Student: The target is a putative membrane protein from Pontibacter: MKRAKDLRWRLLLLFVPLAFLAACDDDDDDDIDLPRLTAQEFVQRAAASDMFEIQTGNMALQKSTMQEVRDFAQEIVTDHTASSQELMTLAQQKNLQVPTTLPQDKQAIVSRLDGKTGVPFDKDFADVQEEAHEDAVELYEQAVEDLDDAELRAFAQKTLPALRMHLDHARELDDMTDAL

The starting nanobody, numbered sequentially rather than by an antibody scheme, is: EVQLVESGGGLVQAGGSLRLFCAASGFPVNLFPMAWLRQAPGKRREWVADINVSGSTNYADSVKDRFTISRDNAKNTVSLQMNSLKPEDTAIYFCARATGYKPRGDGWDEDPYTYWGQGTQVTVSS

Predicted complex (target, then binder):
């Protein structure tokens, strides 16, 4: 919204004077300098998201005895494994690189969760899942808006409803585990 | 596409050692529980060892202290070091990817394994 309104409408105005361009260097710098999400960036971030969700979901299925945590973990492992396979197929068809390791910040979260058991694990897992799905929804919404590739854009659009449902479930789970 | 390829099998005398390898493609091996299973002639496939996503390992009683499962995330491989081999260890050994849903204590999920390799033959003589 902010980028579309500022970028398309203001491009005609930016052409007027060269000396004025130097004076306006500070104006709307974030809107002009923000790169569009590329297909390669989307694939890398979406694949990392799927890897993170699969790994932490499988961890929860091994560690948690709380049925609601286990039910949520099974849902995200199932759905993110399916979406990961579809994403990898699209990436291969388009000669895009798919990461095989988690980014350092995600690996740190995995290590933190692995060090916990019982209620402390359940609480941290739920909080992590809410935040991760907020980030995933934002990424996929940006993909629908920014991507030039029609097939990747369609994949993002098709996947968004499930991610939003996961986010709703993660919020409910976080409410339950906060009460523990 | 998910693919698992086992190697390292062969003929070995009792008391000897072998190391099996499983090369995985299409997924990182640290995201799923990974397992070794075996099938002896005329018997059902049986679980041998597994490694969970945290790296913790479990072993069947029949192989405990003789076999070691390990994972190399950089090479995307799972290995099974088999020491002090016995004739009853003769079997086709399979690498498998499990679902994350394996209840502790066994018996909750009858078949948690979703992908299998082709297997590698281990034969332990006299």
């Amino acid at each position: 919204m902010k980028r579309a309104k500022d970028l398309r409408w203001r491009l005609l105005l930016l052409f007027v004077p060269l000396a004025f361009l130097a004076a306006c260097d500070d104006d709307d710098d974030d809107d002009i300098d923000l790169p569009r999400l590329t297909a390669q960036e989307f694939v890398q971030r979406a694949a990392a998201s799927d890897m993170f969700e699969i790994q932490t979901g499988n961890m929860a299925l091994q560690k948690s005895t709380m049925q609601e945590v286990r039910d949520f973990a099974q849902e995200i492992v199932t759905d993110h494994t399916a979406s990961s396979q579809e994403l990898m197929t699209l990436a291969q068809q388009k000669n895009l690189q798919v990461p095989t390791t988690l980014p350092q910040d995600k690996q740190a979260i995995v290590s933190r969760l692995d060090g916990k058991t019982g209620v402390p694990f359940d609480k941290d897992f739920a909080d992590v899942q809410e935040e991760a799905h907020e980030d995933a929804v934002e990424l996929y919404e940006q993909a629908v808006e920014d991507l030039d590739d029609a097939e990747l854009r369609a994949f993002a659009q098709k996947t968004l409803p499930a991610l939003r449902m996961h986010l709703d479930h993660a919020r409910e789970l976080d409410d339950m585990t906060d009460a523990l | 596409e998910v693919q698992l390829v086992e190697s390292g099998g062969g003929l070995v005398q009792a008391g000897g050692s072998l190391r099996l390898f499983c090369a995985a493609s299409g997924f990182p091996v640290n995201l799923f529980p990974m397992a070794w299973l075996r099938q002896a002639p005329g018997k059902r496939r049986e679980w041998v060892a597994d490694i969970n996503v945290s790296g913790s390992t479990n072993y069947a009683d029949s192989v405990k202290d003789r076999f070691t499962i390990s994972r190399d995330n950089a090479k995307n491989t799972v290995s099974l070091q088999m020491n002090s081999l016995k004739p009853e260890d003769t079997a086709i050994y399979f690498c498998a990817r499990a679902t994350g849903y394996k209840p502790r204590g066994d018996g909750w999920d009858e078949d948690p394994y979703t992908y299998w390799g082709q297997g590698t033959q281990v034969t332990v003589s006299s």

Tutor: All structures and binding outcomes here are computational estimates, and none has been measured.

Student: The first step is S54I, in the binder's CDR2. What happens?

Tutor: It is expected to reduce affinity greatly, so the starting design remains the running best. The binder's Ser54 only grazes the target's Asp114, and with isoleucine there is no reliable binding pose. A branched hydrocarbon may be a poor neighbour for that carboxylate.

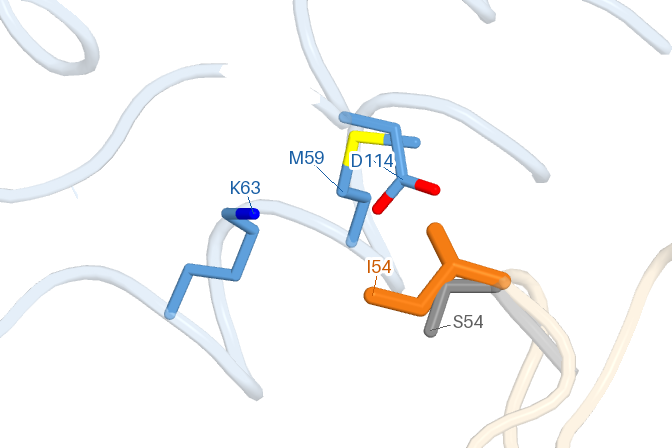
S54I overlaid on the earlier pose, with the old side chain gray, the new one orange, and target Met59, Lys63 and Asp114 blue. Only one of the repeated predictions is pictured each time, with dashes for its possible hydrogen bonds; some don't hold up in repeat predictions, and the text doesn't count them.

Student: What about Y115F, in CDR3?

Tutor: That comes out ahead in the prediction and becomes the running best. The mutation removes a hydroxyl and keeps the aromatic ring. Neither residue touches the target consistently, so the contacts leave the gain unexplained.

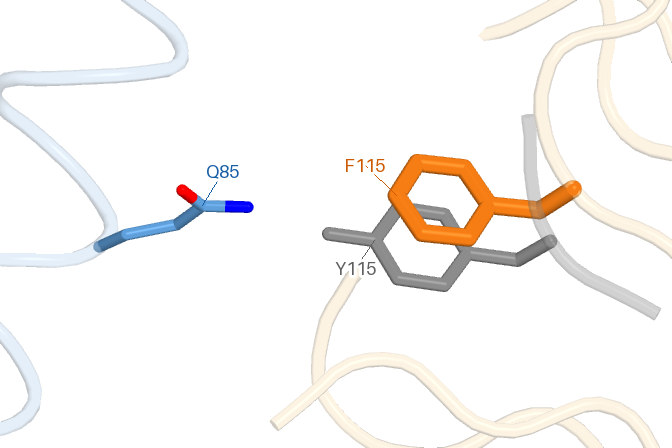
Y115F, shown with target Gln85.

Student: And S56K in CDR2 together with Y101N in CDR3?

Tutor: The pair is expected to enhance affinity, and both carry forward. Binder position 56 has no lasting contact either way. Tyr101 only brushes the target's Leu61, Gln62 and Arg70, whereas Asn101 makes a backbone hydrogen bond to Arg70. The binder's Ser54 also gains a hydrogen bond to target Asp114. The loops may sit better, though neither mutation can take the credit alone.

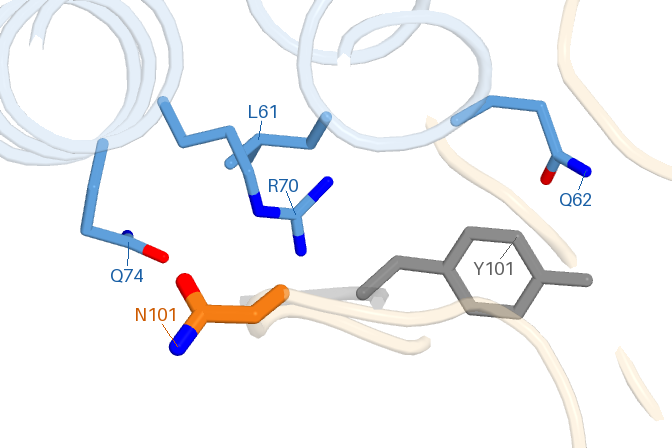
Y101N among target Leu61, Gln62, Arg70 and Gln74.

Student: How does L31I, in CDR1, fare?

Tutor: It comes out ahead in the prediction and joins the running best. Like leucine, Ile31 rests against the target's Met51, Ile54 and Gln55 and makes a backbone hydrogen bond to Asn58. What is new is that the binder's Pro28 settles against Met51. Moving the side chain's branch point perhaps improves the fit around this largely hydrophobic patch.

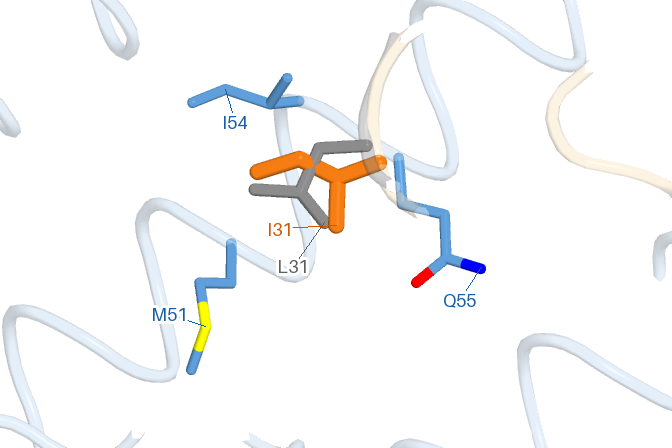
L31I beside target Met51, Ile54 and Gln55.

Student: What do N30F in CDR1 and G100L in CDR3 do?

Tutor: They fall far behind in the prediction and are dropped. Asn30 skims the target's Gln55, while Phe30 lies against Met51, Ile54 and Gln55. However, the pose changes, and Gly100's backbone hydrogen bond to target Asn58 gives way to a leucine with no stable contact. More packing at one position need not mean a better interface overall.

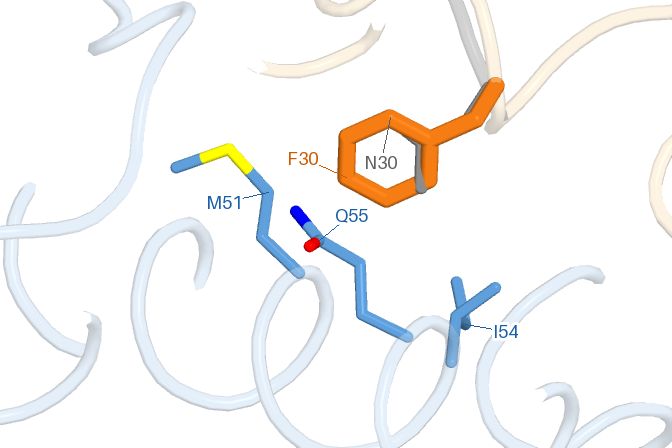
N30F with target Met51, Ile54 and Gln55, the old binder overlaid on the new pose.

Student: Suppose S54N is combined with N101Y, which restores the tyrosine?

Tutor: This is expected to reduce affinity, so neither stays. Asn54 keeps the hydrogen bond to target Asp114 and also presses against it. Tyr101, though, loses the backbone bond to target Arg70 and merely brushes Leu61. A hydrogen bond that the running best makes from its Thr99 to target Asn58 also disappears. These losses cast suspicion on the tyrosine without isolating it.

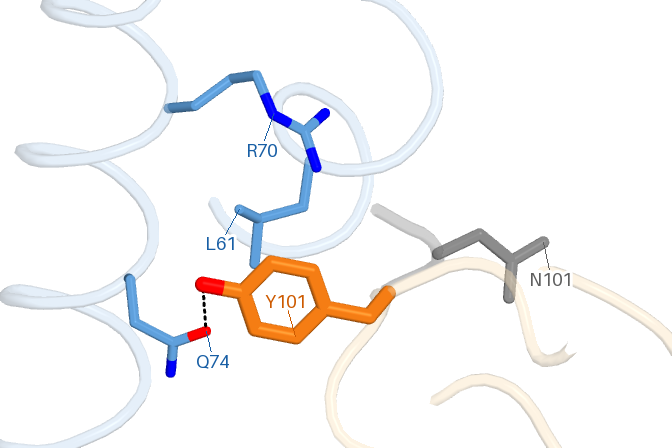
N101Y alongside target Leu61, Arg70 and Gln74.

Student: What does S54K do by itself?

Tutor: A large drop in affinity is predicted, and serine stays. Ser54 hydrogen-bonds to target Asp114, but the lysine variant cannot be placed with confidence. Although a positive charge could in principle pair with aspartate, lysine may be too long for this spot.

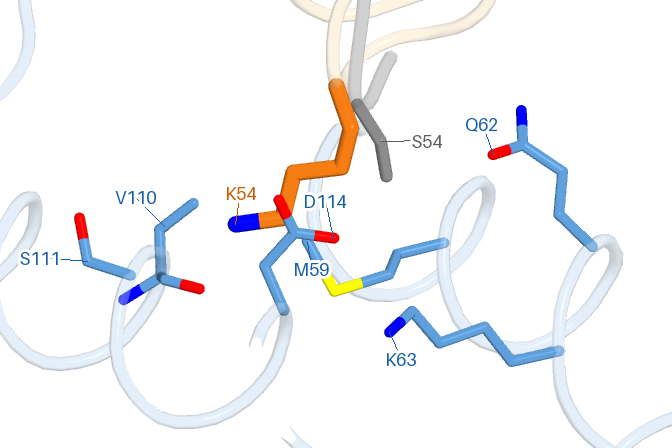
S54K superimposed on the earlier pose, with target Met59, Gln62, Lys63, Val110, Ser111 and Asp114.

Student: And G100R, in CDR3?

Tutor: It comes out far behind in the prediction and is discarded. Gly100 bonds through its backbone to target Asn58, and with arginine no dependable pose emerges. Taken with the leucine variant, this suggests that the loop needs glycine's small size or backbone freedom to approach the target's helix.

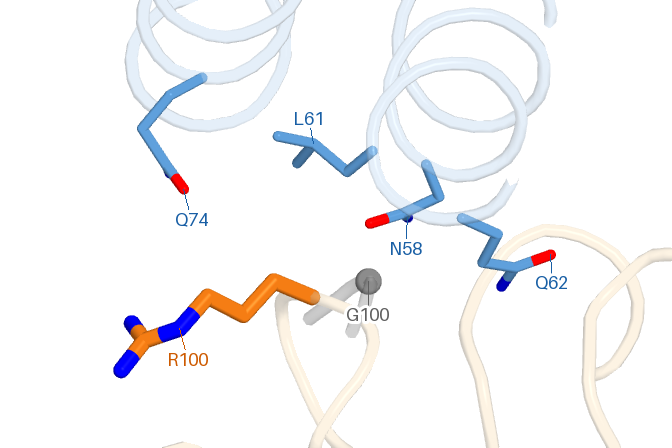
G100R laid over the earlier pose, with target Asn58, Leu61, Gln62 and Gln74.

Student: The next step pairs S54G with P103K in CDR3. How does it compare?

Tutor: It is expected to reduce affinity, leaving the running best unchanged. Gly54 lacks serine's hydroxyl, and the hydrogen bond to target Asp114 dwindles to a faint touch. Pro103 grazes target Arg70, while Lys103 finds no regular partner. The binder's Thr99 also loses its bond to target Asn58. The missing hydrogen bonds are a plausible cause, but either mutation could contribute.

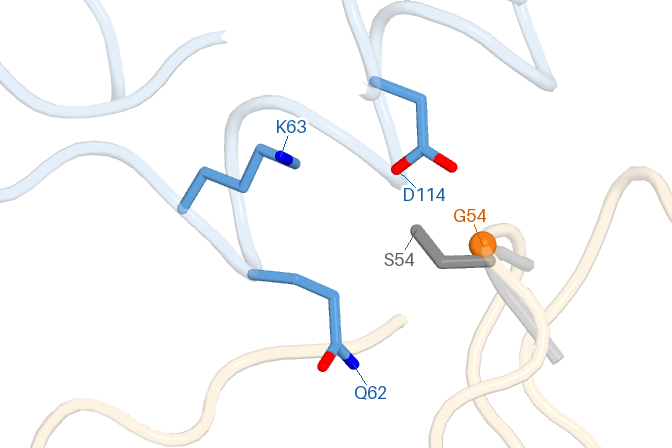
S54G near target Gln62, Lys63 and Asp114.

Student: What about I31Q in CDR1 with T99Q in CDR3?

Tutor: The prediction puts them far behind, and neither is kept. Ile31 covers the target's Met51, Ile54 and Gln55, and both original residues hydrogen-bond to Asn58. The variant has no trustworthy pose. Glutamine may be too polar at 31 or too long at 99, and this step cannot separate the two.

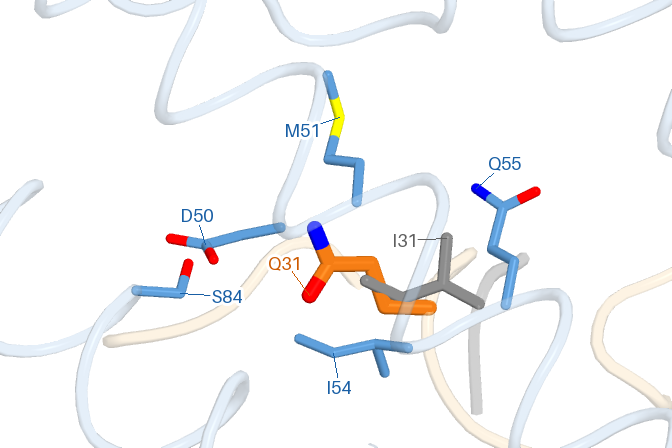
I31Q with target Asp50, Met51, Ile54, Gln55 and Ser84.

Student: How does P28S, in CDR1, turn out?

Tutor: It is expected to reduce affinity sharply, so proline remains. Pro28 leans on target Met51, whereas the serine variant has no convincing placement. Proline offers a nonpolar ring and restrains the backbone, and losing either property could matter.

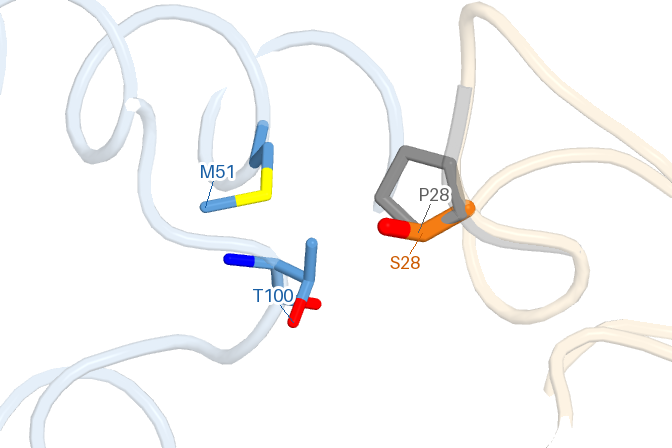
P28S overlaid on the earlier pose, beside target Met51 and Thr100.

Student: And F32Q in CDR1 along with S54F?

Tutor: Together they come out far behind in the prediction and are set aside. In the running best, Phe32 sits against the target's Ile54 and Thr81, and the binder's Ser54 bonds to Asp114. After the swap, the pose is uncertain. Both changes look mismatched, since one puts an amide at a nonpolar contact and the other a bulky ring at a polar one.

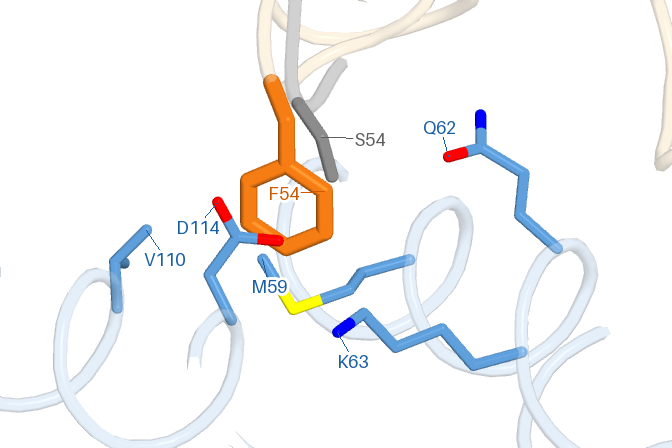
S54F placed on the earlier pose, with target Met59, Gln62, Lys63, Val110 and Asp114.

Student: What follows from P28F with T99I?

Tutor: Predicted affinity falls steeply, and the running best holds. Phe28 keeps proline's contact with target Met51 and adds Thr100, on a target loop. Ile99 rests on target Val77 but gives up threonine's hydrogen bond to Asn58. The added nonpolar contact apparently fails to make up for losing that bond, proline's rigidity, or both.

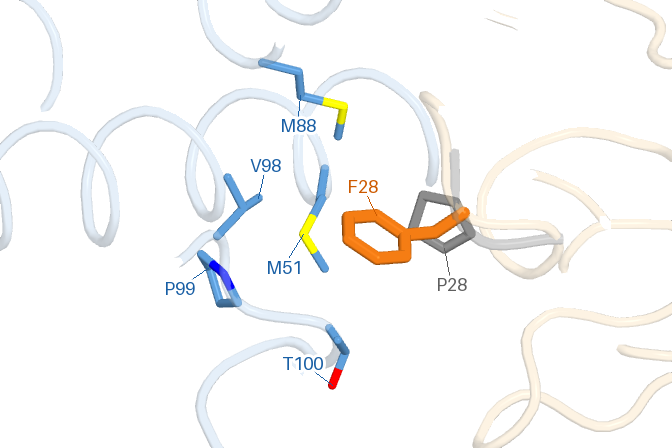
P28F among target Met51, Met88, Val98, Pro99 and Thr100.

Student: What is the result for S54R?

Tutor: It lands far behind in the prediction and is not adopted. Serine's hydrogen bond to target Asp114 is traded for a binder with no settled pose. With isoleucine and lysine behaving similarly, limited room seems a likelier explanation than charge.

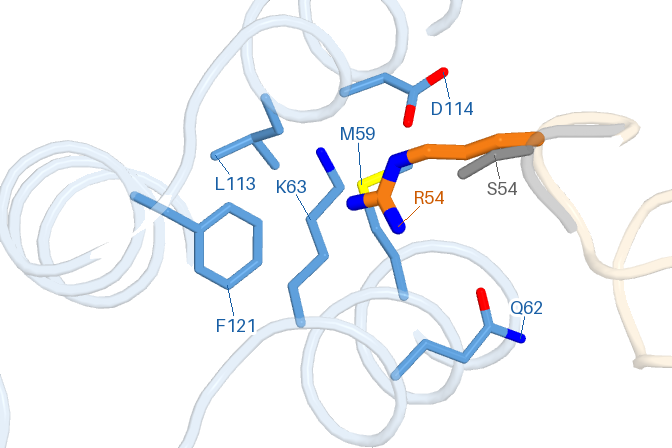
S54R superimposed on the earlier pose, with target Met59, Gln62, Lys63, Leu113, Asp114 and Phe121.

Student: How about the CDR2 neighbours V53N and S54N together?

Tutor: They are expected to reduce affinity greatly, so both are left out. Val53 nestles against target Asn58 and Met59 while Ser54 bonds to Asp114, but the double mutant cannot be positioned reliably. Because Asn54 keeps that bond in an earlier step, losing the nonpolar valine is the more probable cause, though it is not tested alone.

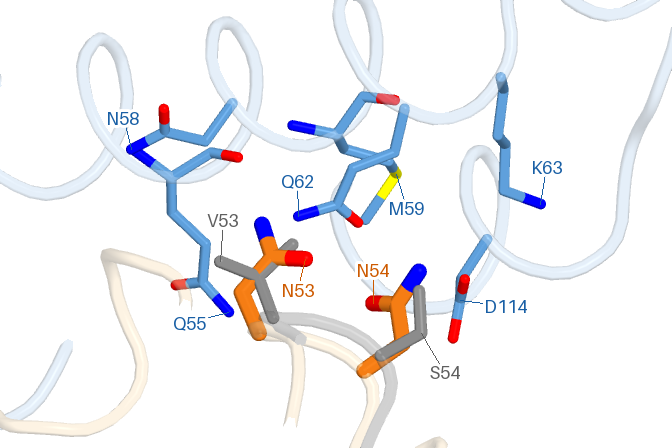
V53N and S54N laid over the earlier pose, with target Gln55, Asn58, Met59, Gln62, Lys63 and Asp114.

Student: What happens with P33V in CDR1 and E110N in CDR3?

Tutor: This pair comes out ahead in the prediction and becomes the running best. Pro33 lies against target Asn58, whereas Val33 just grazes Gln62, and binder position 110 has no persistent contact in either form. Elsewhere, the binder's Asn101 now packs against target Leu61 and gains a hydrogen bond to Arg70, while Thr99 loses its bond to Asn58. CDR3 may be settling into a better position, but which mutation drives this is unresolved.

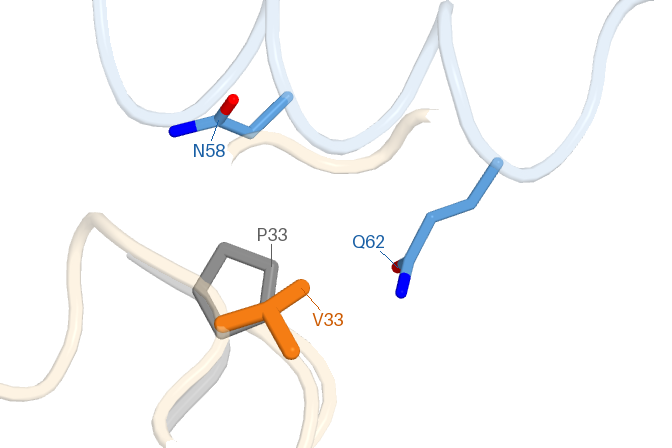
P33V beside target Asn58 and Gln62.

Student: And I31L with N52Q, in CDR1 and CDR2?

Tutor: That is expected to reduce affinity by a wide margin, and neither carries forward. Ile31 occupies the patch around target Met51, and Asn52 both touches and hydrogen-bonds to target Gln62. The variant yields no credible pose. Since Leu31 fits in earlier designs, glutamine's extra length at 52 is the stronger suspect, although that remains an inference.

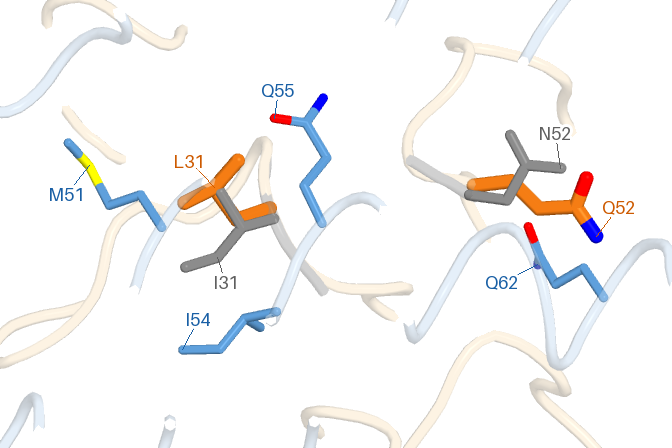
I31L and N52Q overlaid on the earlier pose, with target Met51, Ile54, Gln55 and Gln62.

Student: Which design is best overall?

Tutor: The one carrying L31I, P33V, S56K, Y101N, E110N and Y115F. It comes out far ahead of the start in the prediction, with a confidently modelled interface: EVQLVESGGGLVQAGGSLRLFCAASGFPVNIFVMAWLRQAPGKRREWVADINVSGKTNYADSVKDRFTISRDNAKNTVSLQMNSLKPEDTAIYFCARATGNKPRGDGWDNDPYTFWGQGTQVTVSS

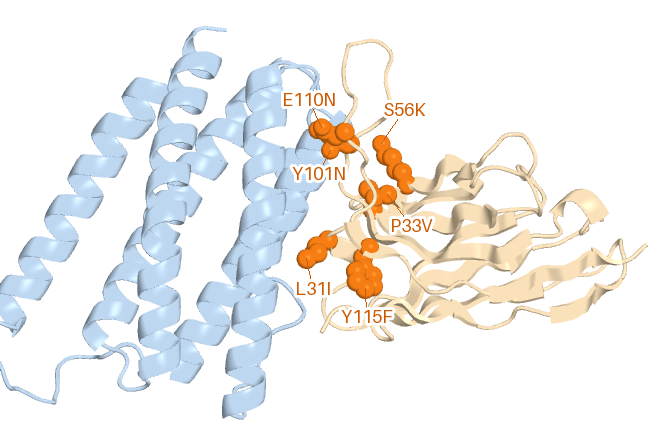
The whole final complex, with the target pale blue, the binder pale orange, and side chains that differ from the start as orange spheres.

Student: So what does this target want from a binder?

Tutor: The predictions favor nonpolar packing against its helices, combined with short polar contacts. In CDR1, that means Pro28 on target Met51, Ile31 across Met51, Ile54 and Gln55, and aromatic Phe32 on Ile54 and Thr81. The framework's Val2 adds contact with target Gln85.

In CDR2, they favor a short amide at 52 for target Gln62, nonpolar Val53 against Asn58 and Met59, and a small hydrogen-bonding serine at 54 for Asp114. In CDR3, they favor Gly100 for its backbone bond to target Asn58 and Asn101 for Leu61 and Arg70, with the binder's Lys102 resting on Gln62.

They argue against bulky side chains at binder positions 54 and 100, polar replacements at 28 and probably at 31, 32 and 53, and enlarging side chains for extra packing without regard to the shape of the loop.